# Reading a binder interface on a hydrogenase maturation protease

The target is the hydrogenase maturation protease from Burkholderiales, and the binder is a 72-residue minibinder.

Target sequence: MRPPLLIGIGNPARGDDGLGPALVEALQTEPGLEAIAVFQLQVEDALLLADRPAVLFVDAARPGHAGDGVQLRPISAQPDRAPISHALQPEALLAVARDVLGQAPPPAALLAIEGEHFGLGEGLSGVAAARMPVAQALVRDWLTRAVA

Starting binder, the first baseline: MRRLEDFPASVRERVERARRRAVLPAEPGGYTYQKARVGDYRIVVYVRRLPDGSEDVTILVLDRNNRLLARA

The predicted pose of the binder on its target:
Amino acid sequence: MRPPLLIGIGNPARGDDGLGPALVEALQTEPGLEAIAVFQLQVEDALLLADRPAVLFVDAARPGHAGDGVQLRPISAQPDRAPISHALQPEALLAVARDVLGQAPPPAALLAIEGEHFGLGEGLSGVAAARMPVAQALVRDWLTRAVA
Amino acid sequence: MRRLEDFPASVRERVERARRRAVLPAEPGGYTYQKARVGDYRIVVYVRRLPDGSEDVTILVLDRNNRLLARA
């Protein structure tokens, strides 16, 4: 059994769109967790989900789209029936994994972290950076439940 | 990752057929999924319709243990 998987999604060169990759970097040495960063999900990333007890996707959200600024919620496999962006969504990747691997995808969740600025340039805004400790705590809490 | 030209002709022909016969989703924003087995290889085809109406076709060549060998 492979460890639980954290996938941080986003572009570090686009301000707070780098929140997912930043969280991955912060948790690279977390025991019992495999953490990877991707610019955006690709169909073949479904293969990363094989033999996992759980998977957590981390993505930046626009203001007002992540509860009180940081929100972890369970997600399930769903076709991407009306894509809002060119990027493959986590729910759609779970559906791809089900099809490609021929088995139920692992239990999955999405950690959405509100950003403030998404313009060209590296580095998190002060608002986004202030949310990182809460996000890290939520990942660690999730991790204890993923292996329980 | 291997180049498609390095696979047996049966695999290459199956990939080419899959691309020609890729099934576009009936509704905007959907996807279609197909798979085939050719000897010890699996061919997986995933077709997505993007927001601008264009199609995104992904074809994967896997071994019998679902390890990625090529993306066509």
């Amino acid at each position: 059994m492979r460890p639980p998987l954290l996938i941080g999604i986003g572009n570090p060169a686009r301000g707070d769109d780098g929140l997912g990759p930043a969280l991955v970097e912060a948790l690279q040495t977390e025991p019992g967790l495999e953490a990877i960063a991707v610019f955006q999900l690709q169909v073949e990333d479904a293969l990363l989900l094989a033999d996992r007890p759980a998977v957590l996707f981390v993505d930046a959200a626009r203001p007002g789209h992540a509860g009180d600024g940081v929100q972890l919620r369970p997600i399930s496999a769903q076709p991407d029936r009306a894509p809002i962006s060119h990027a493959l969504q986590p729910e759609a990747l779970l559906a791809v994994a089900r099809d490609v691997l021929g088995q139920a995808p692992p239990p999955a969740a999405l950690l959405a972290i509100e950003g403030e600025h998404f313009g060209l340039g590296e580095g998190l805004s002060g608002v986004a950076a202030a949310r990182m400790p809460v996000a890290q705590a939520l990942v660690r809490d999730w991790l204890t439940r993923a292996v329980a | 990752m291997r180049r498609l030209e390095d696979f047996p002709a049966s695999v290459r022909e199956r990939v080419e057929r899959a691309r020609r016969r890729a099934v576009l989703p009936a509704e905007p924003g959907g996807y279609t999924y197909q798979k085939a087995r050719v000897g010890d290889y699996r061919i997986v085809v995933y077709v997505r319709r993007l927001p601008d109406g264009s199609e995104d076709v992904t074809i994967l060549v896997l071994d019998r243990n679902n390890r990625l060998l090529a993306r066509a």

Every structure and every outcome below is computed, not measured, so whether any of these designs really binds is unknown.

## The arginine strand and its surroundings

What happens when three binder positions change together: Y31→V in a loop, R48→Q in strand 2 and L60→I in strand 3? The first swaps an aromatic ring for a small aliphatic group, the second removes a positive charge, and the third only reshapes a hydrophobic side chain.

Result: the variant ranks far worse than the baseline, so none of these changes is kept. In the baseline, Y31 lies against target P79 and L60 against target E44. R48 does much more: it forms a salt bridge with target D80, hydrogen-bonds to the backbone of S85, H86 and A87, and rests on H86 and L88. The variant has no predicted pose reliable enough to show what replaces these contacts. Losing the charge of R48 may contribute, since glutamine cannot form a salt bridge, but the three changes are not separated.

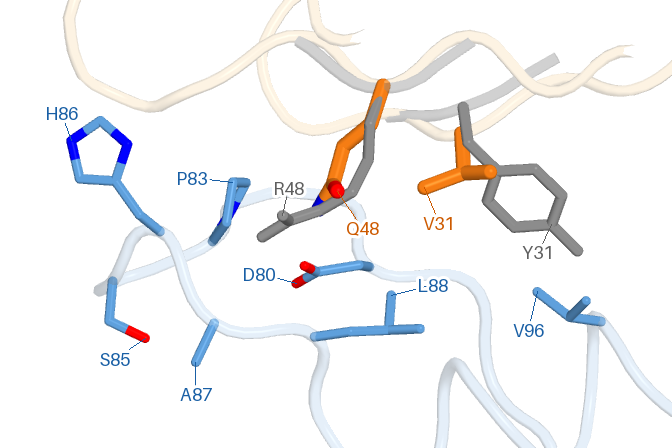
Y31→V and R48→Q laid onto the earlier design's pose, with the old side chains in gray, the new ones in orange and target residues including D80, S85, H86 and V96 in blue. These views use one predicted model apiece and draw its polar contacts as dashes; the description keeps to bonds found in a majority of the models.

Next, R42→E, also in strand 2 of the binder. What does reversing the charge at this one position do?

Result: the variant outperforms the baseline in silico, and R42→E is carried forward. R42 had hydrogen-bonded to the backbone of target V100. E42 makes no lasting contact with the target, but binder K35, in strand 1, now hydrogen-bonds to that same backbone. The likely lesson is that another long, positively charged side chain can take over this role. That explains why little is lost; the contacts do not fully explain why the variant gains.

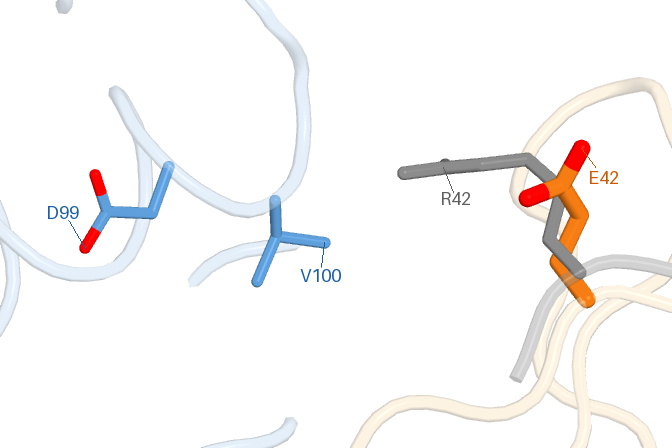
R42→E beside target residues D99 and V100.

## The aromatic positions and the strands around them

With E42 in place, consider Y33→W/Y46→L/N66→I. Y33 is in strand 1, Y46 in strand 2 and N66 in a loop. Can a larger ring, a ring replaced by an aliphatic chain, and a polar group turned hydrophobic work together?

Result: no, the variant ranks far worse, and the baseline stands. Y33 had hydrogen-bonded to the backbone of target D99 and packed against D99 and V100. W33 bonds to the D99 side chain instead and loses its packing on V100. L46 still covers target V43 and V96, as Y46 did, while position 66 only grazes the target before and after. Nearby, binder Y31 leaves P79 for V96 and the backbone of A95. The bulk of tryptophan may disturb this area, but the trial cannot assign the loss to any one change.

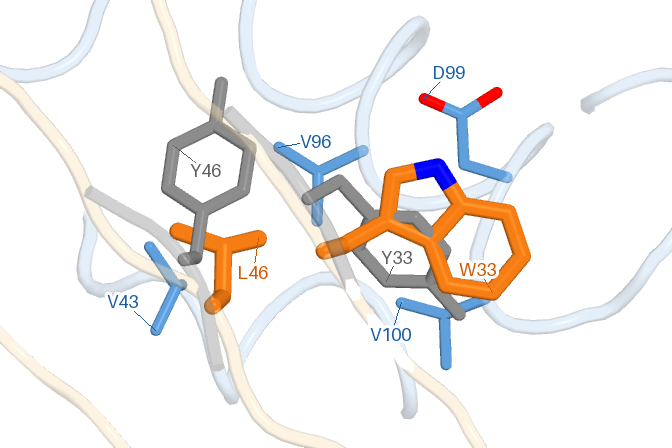
Y33→W and Y46→L near target residues V43, V96, D99 and V100.

Now a single change in strand 2: R48→H. Histidine is polar and can hydrogen-bond, but it is shorter than arginine and usually carries little or no charge. Is that enough?

Result: it is not; the variant ranks worse, and R48 is retained. In the baseline, R48 pairs with target D80, hydrogen-bonds to the backbone of S85 and H86, and packs against L88. H48 keeps only a marginal contact with D80. Because this change was made alone, the predicted loss belongs to it, probably because histidine lacks arginine's reach and full charge.

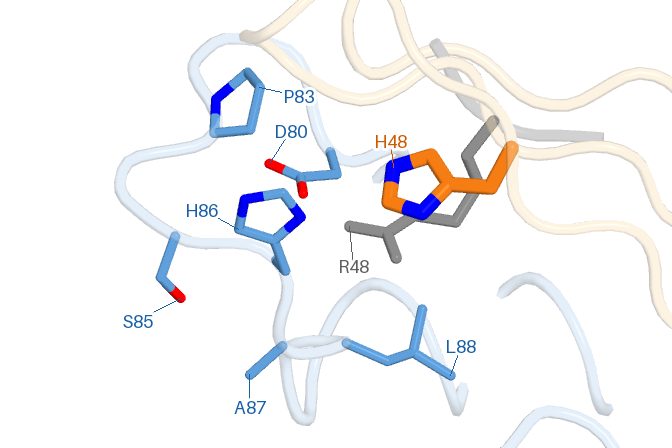
R48→H beside target residues D80, P83, S85, H86, A87 and L88.

What about E27→R/K35→S/Y46→L? This reverses a charge in a binder loop, shortens a lysine in strand 1 and brings back leucine at position 46.

Result: the variant underperforms the baseline by a wide margin in silico and is set aside. E27 had no steady contact to lose. K35 had its hydrogen bond to the backbone of target V100, and Y46 had its packing on V43 and V96. The new pose is too uncertain to read. Serine is probably too short to replace lysine's contact, though this trial does not show how much that matters by itself.

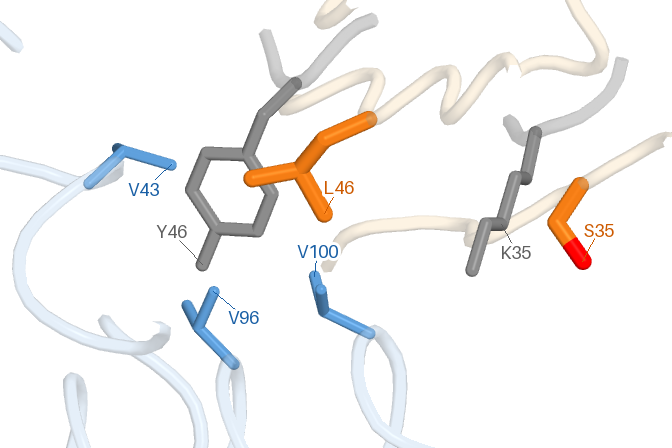
K35→S and Y46→L near target residues V43, V96 and V100.

Suppose three contact positions become more polar or smaller at once: Y33→H in strand 1, with Y46→Q and R48→A in strand 2. Does the interface tolerate it?

Result: the variant ranks far worse, and all three original residues stay. At stake were Y33's contacts with target D99 and V100, Y46's packing on V43 and V96, and R48's charged and polar contacts with D80, S85 and H86. No dependable pose shows what survives. Alanine can offer neither charge nor a side-chain hydrogen bond, a plausible part of the loss, but the shares of the three changes remain unknown.

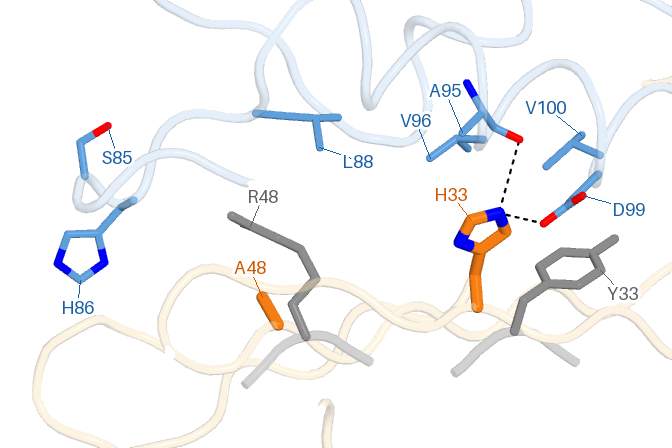
Y33→H and R48→A near target residues including S85, H86, V96, D99 and V100.

Could larger or more strongly charged groups do better? The next variant combines K35→R in strand 1 with V44→Y/Y46→R in strand 2.

Result: it ranks far worse, and the baseline is unchanged. K35 had been bonding to the backbone of target V100, V44 had only a slight contact with V100, and Y46 had covered V43 and V96. Again the modelled pose is too unsure to interpret. A charged arginine is an unlikely match for the apolar V43 and V96, but K35→R and V44→Y may matter too.

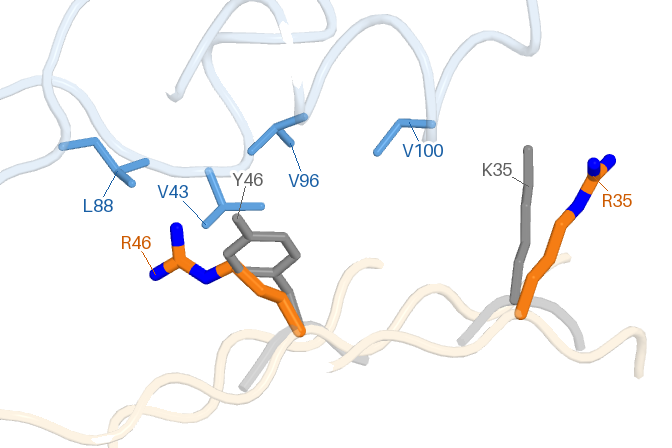
K35→R and Y46→R laid onto the earlier design's pose, near target residues V43, L88, V96 and V100.

## The loop facing R81 and the neighboring strands

Now take P28→D/Y31→H/Y46→F. The first two positions are in a binder loop, the third in strand 2. What follows from adding an acid, trading one ring for a more polar one, and removing only a hydroxyl from another?

Result: this variant ranks better than the baseline, and all three changes are carried forward. P28 had barely met target R81; the backbone of D28 now hydrogen-bonds to it. H31 moves from P79 to A95 and V96 and hydrogen-bonds to D99. F46 keeps the contacts with V43 and V96 and adds V100, a good match between an apolar ring and apolar neighbors. There are costs: K35 loses its bond to the V100 backbone, and R48 its salt bridge with D80. The gain belongs to the set, not to one proven change.

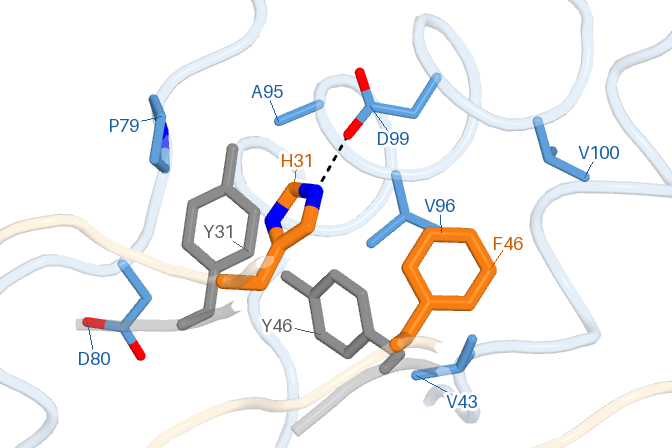
Y31→H and Y46→F near target residues including V43, P79, A95, V96, D99 and V100.

From this new baseline, try Y33→I/P51→A/T58→V, in strand 1, a loop and strand 3. Can aliphatic side chains replace a tyrosine and a threonine while a proline gives way to alanine?

Result: yes, the variant outperforms the baseline in silico, and all three changes are kept. Y33 had packed on target D99 and V100; I33 does so too and adds V96. A51 gives up some of P51's packing but gains a backbone-to-backbone hydrogen bond with P83. V58 stays against V43, as T58 did. Elsewhere, D28 now forms a salt bridge with R81, and K35 regains its bond to the V100 backbone. Apolar side chains probably suit V43, V96 and V100, though the three changes are not tested apart.

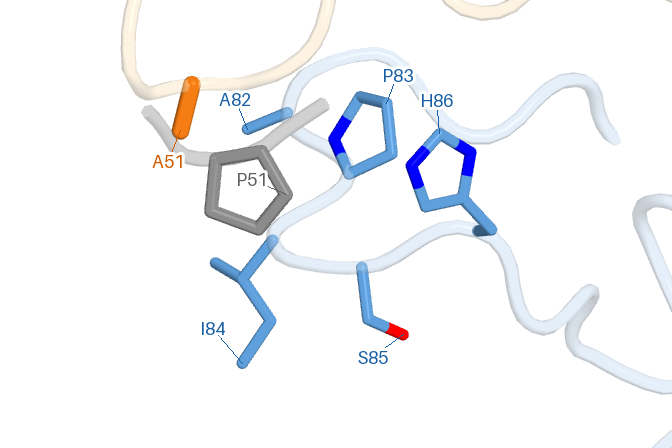
P51→A beside target residues A82, P83, I84, S85 and H86.

One strand 3 position is next: L62→Q. The side chain stays similar in length but becomes polar. Does that matter?

Result: the variant ranks worse, so L62 remains. Both L62 and Q62 pack on target L47, so the change lies in the quality of the contact, not its presence. A polar amide is probably a poorer partner for a leucine than another leucine is. Binder N66 gains packing on L101, while D28 loses its salt bridge with R81.

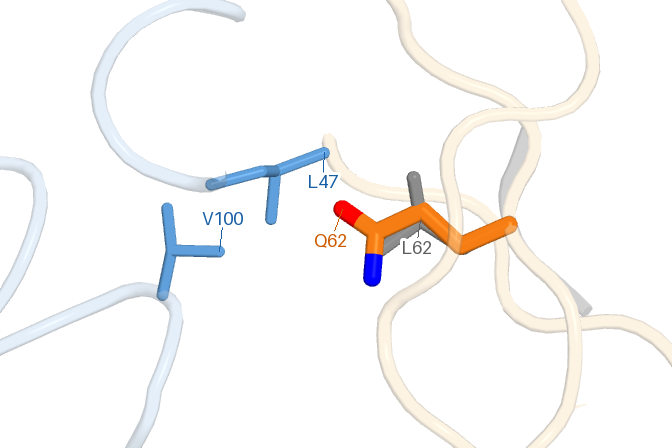
L62→Q near target residues L47 and V100.

## Outer loops, the helix and the H86 contact

What does L24→P do, in a binder loop?

Result: the variant ranks level with the baseline, and L24 is kept. Neither residue has a steady contact with the target, which fits the lack of a predicted effect.

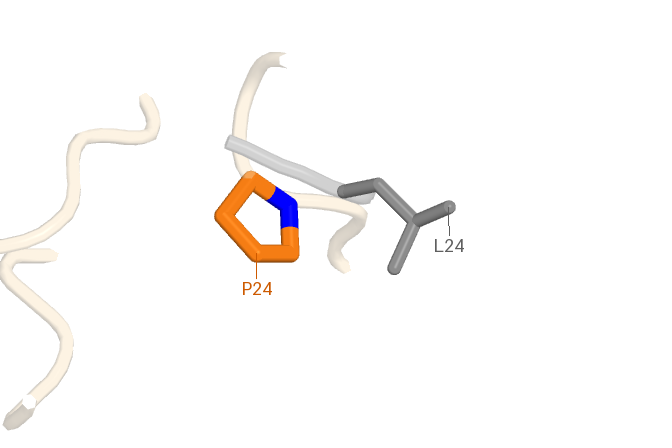
L24→P, with no target residue close enough to be drawn.

Now combine E27→A/N65→R, both in loops, with D56→E in strand 3. The last keeps its acidic group but lengthens the side chain. Does the set shift the ranking?

Result: hardly at all; it performs about as well as the baseline, and no change is adopted. Positions 27 and 65 lack steady target contacts before and after. Both D56 and E56 hydrogen-bond to target H86 and pack against it, presumably because the acidic group is preserved. R48 gains packing on L88, while the D28 salt bridge with R81 disappears.

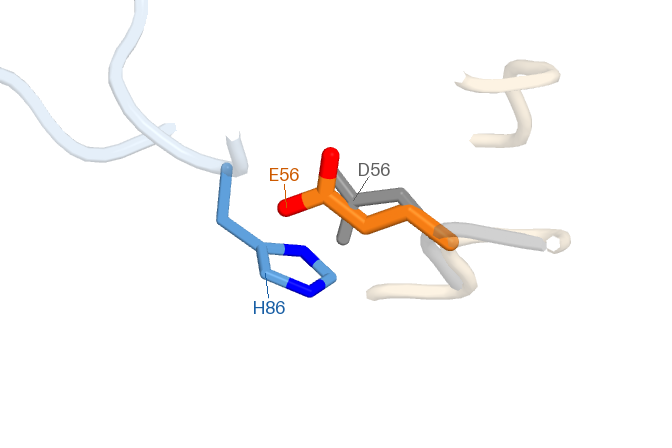
D56→E beside target residue H86.

Consider R2→L/S10→A/R21→E: two loop positions and one in helix 1. Do these changes in charge and polarity reach the interface?

Result: apparently not, as the variant ranks about the same and the baseline stays. None of the three positions steadily touches the target in either design, so there is no direct contact to improve or spoil.

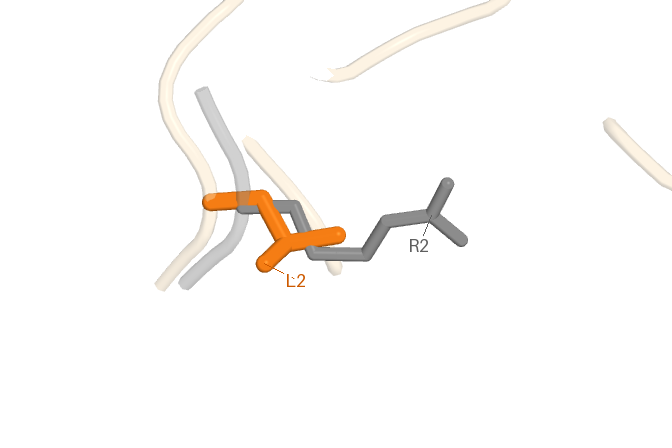
R2→L, with no target residue close enough to be drawn.

What if D56→E is made alone?

Result: the ranking is again essentially unchanged, and D56 is retained. E56 keeps the hydrogen bond and packing with target H86, so either acid appears to serve here. The salt bridge between D28 and R81 is lost once more, without a clear predicted penalty.

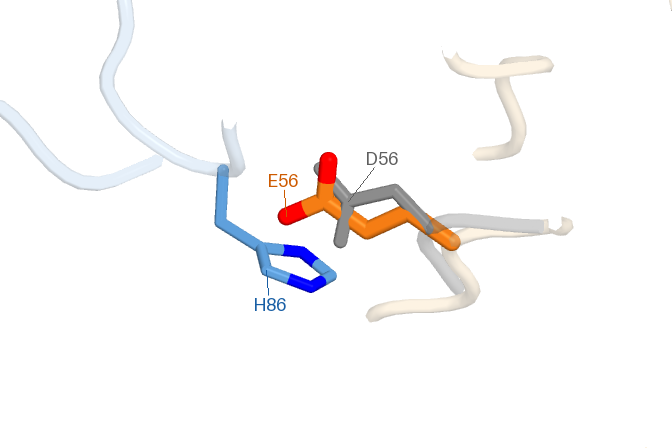
D56→E, made alone, beside target residue H86.

Three loop positions follow: A22→P/V23→I/N65→R. Does altering them together change the outcome?

Result: the variant matches the baseline closely, and nothing is carried forward. All three positions stay clear of steady target contact, which probably accounts for the small effect.

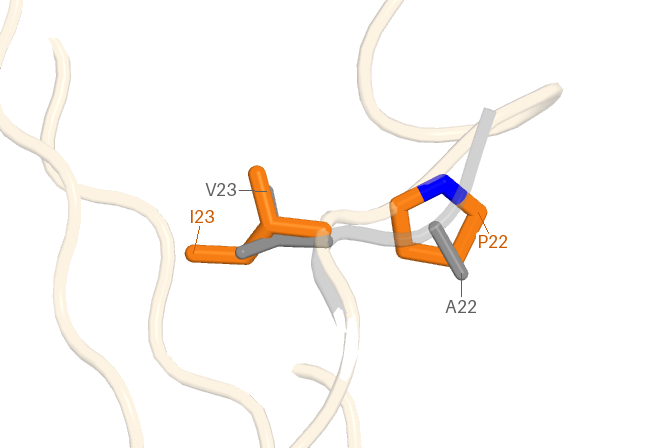
A22→P and V23→I, with no target residue close enough to be drawn.

And R21→E by itself, a charge reversal in a loop?

Result: there is no meaningful difference in ranking, and R21 remains. Neither side chain steadily contacts the target, so even a reversed charge has little to act on directly.

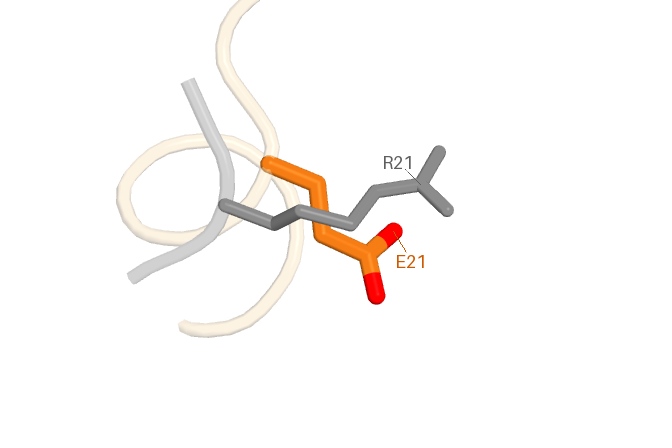
R21→E, with no target residue close enough to be drawn.

## The overall best design

The best design is the one reached with Y33→I/P51→A/T58→V, on top of R42→E and P28→D/Y31→H/Y46→F. It ranks far better than the starting design, and its predicted interface is confident.

Final binder sequence: MRRLEDFPASVRERVERARRRAVLPAEDGGHTIQKARVGDYEIVVFVRRLADGSEDVVILVLDRNNRLLARA

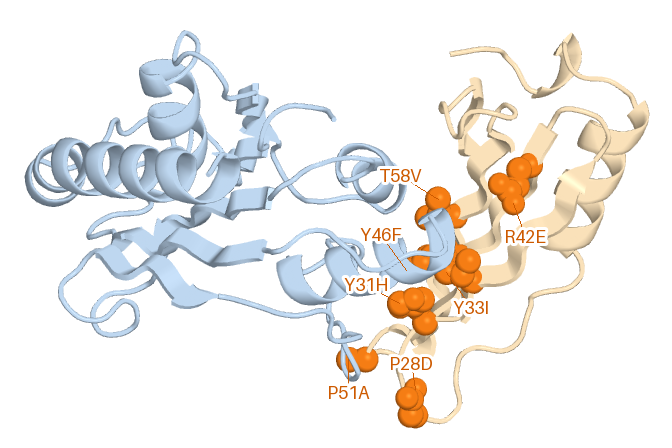
The whole final complex, with the target in pale blue, the binder in pale orange and the side chains that differ from the start as orange spheres.

## What this target wants from a binder

The predictions favor an apolar surface against target V43, V96 and V100. Binder positions 33, 46 and 58 carry it, with I33, F46 and V58 in the best design. At 46, both aromatic residues fare better than the leucine, glutamine and arginine variants, though those always came with other changes. At 33, isoleucine appears in a better variant, tryptophan and histidine in far worse ones, with the same caution.

Position 48 favors a long, positively charged side chain that can reach the backbone of target S85 and H86. Histidine alone ranks worse there, and glutamine and alanine appear only in far worse combinations. The salt bridge with D80 seems less essential, since the best design lacks it.

Position 62 favors a hydrophobic side chain against L47; glutamine is best avoided. Position 56 accepts either acid opposite H86. K35 can hold the V100 backbone, but one improved variant lacks that bond, so its importance is unsettled. D28 and H31 suit the area around R81, A95, V96 and D99 as part of a winning set, not as proven individual gains. L60, L68 and R71 also meet the E44 region, where R71 supplies a matching positive charge, but R71 and L68 were never varied.

Finally, changes at positions without steady target contact, such as 21 and 24, barely move the predictions. Effort is better spent on the contacting strands and loops, keeping apolar groups against apolar ones and charge where it has a partner.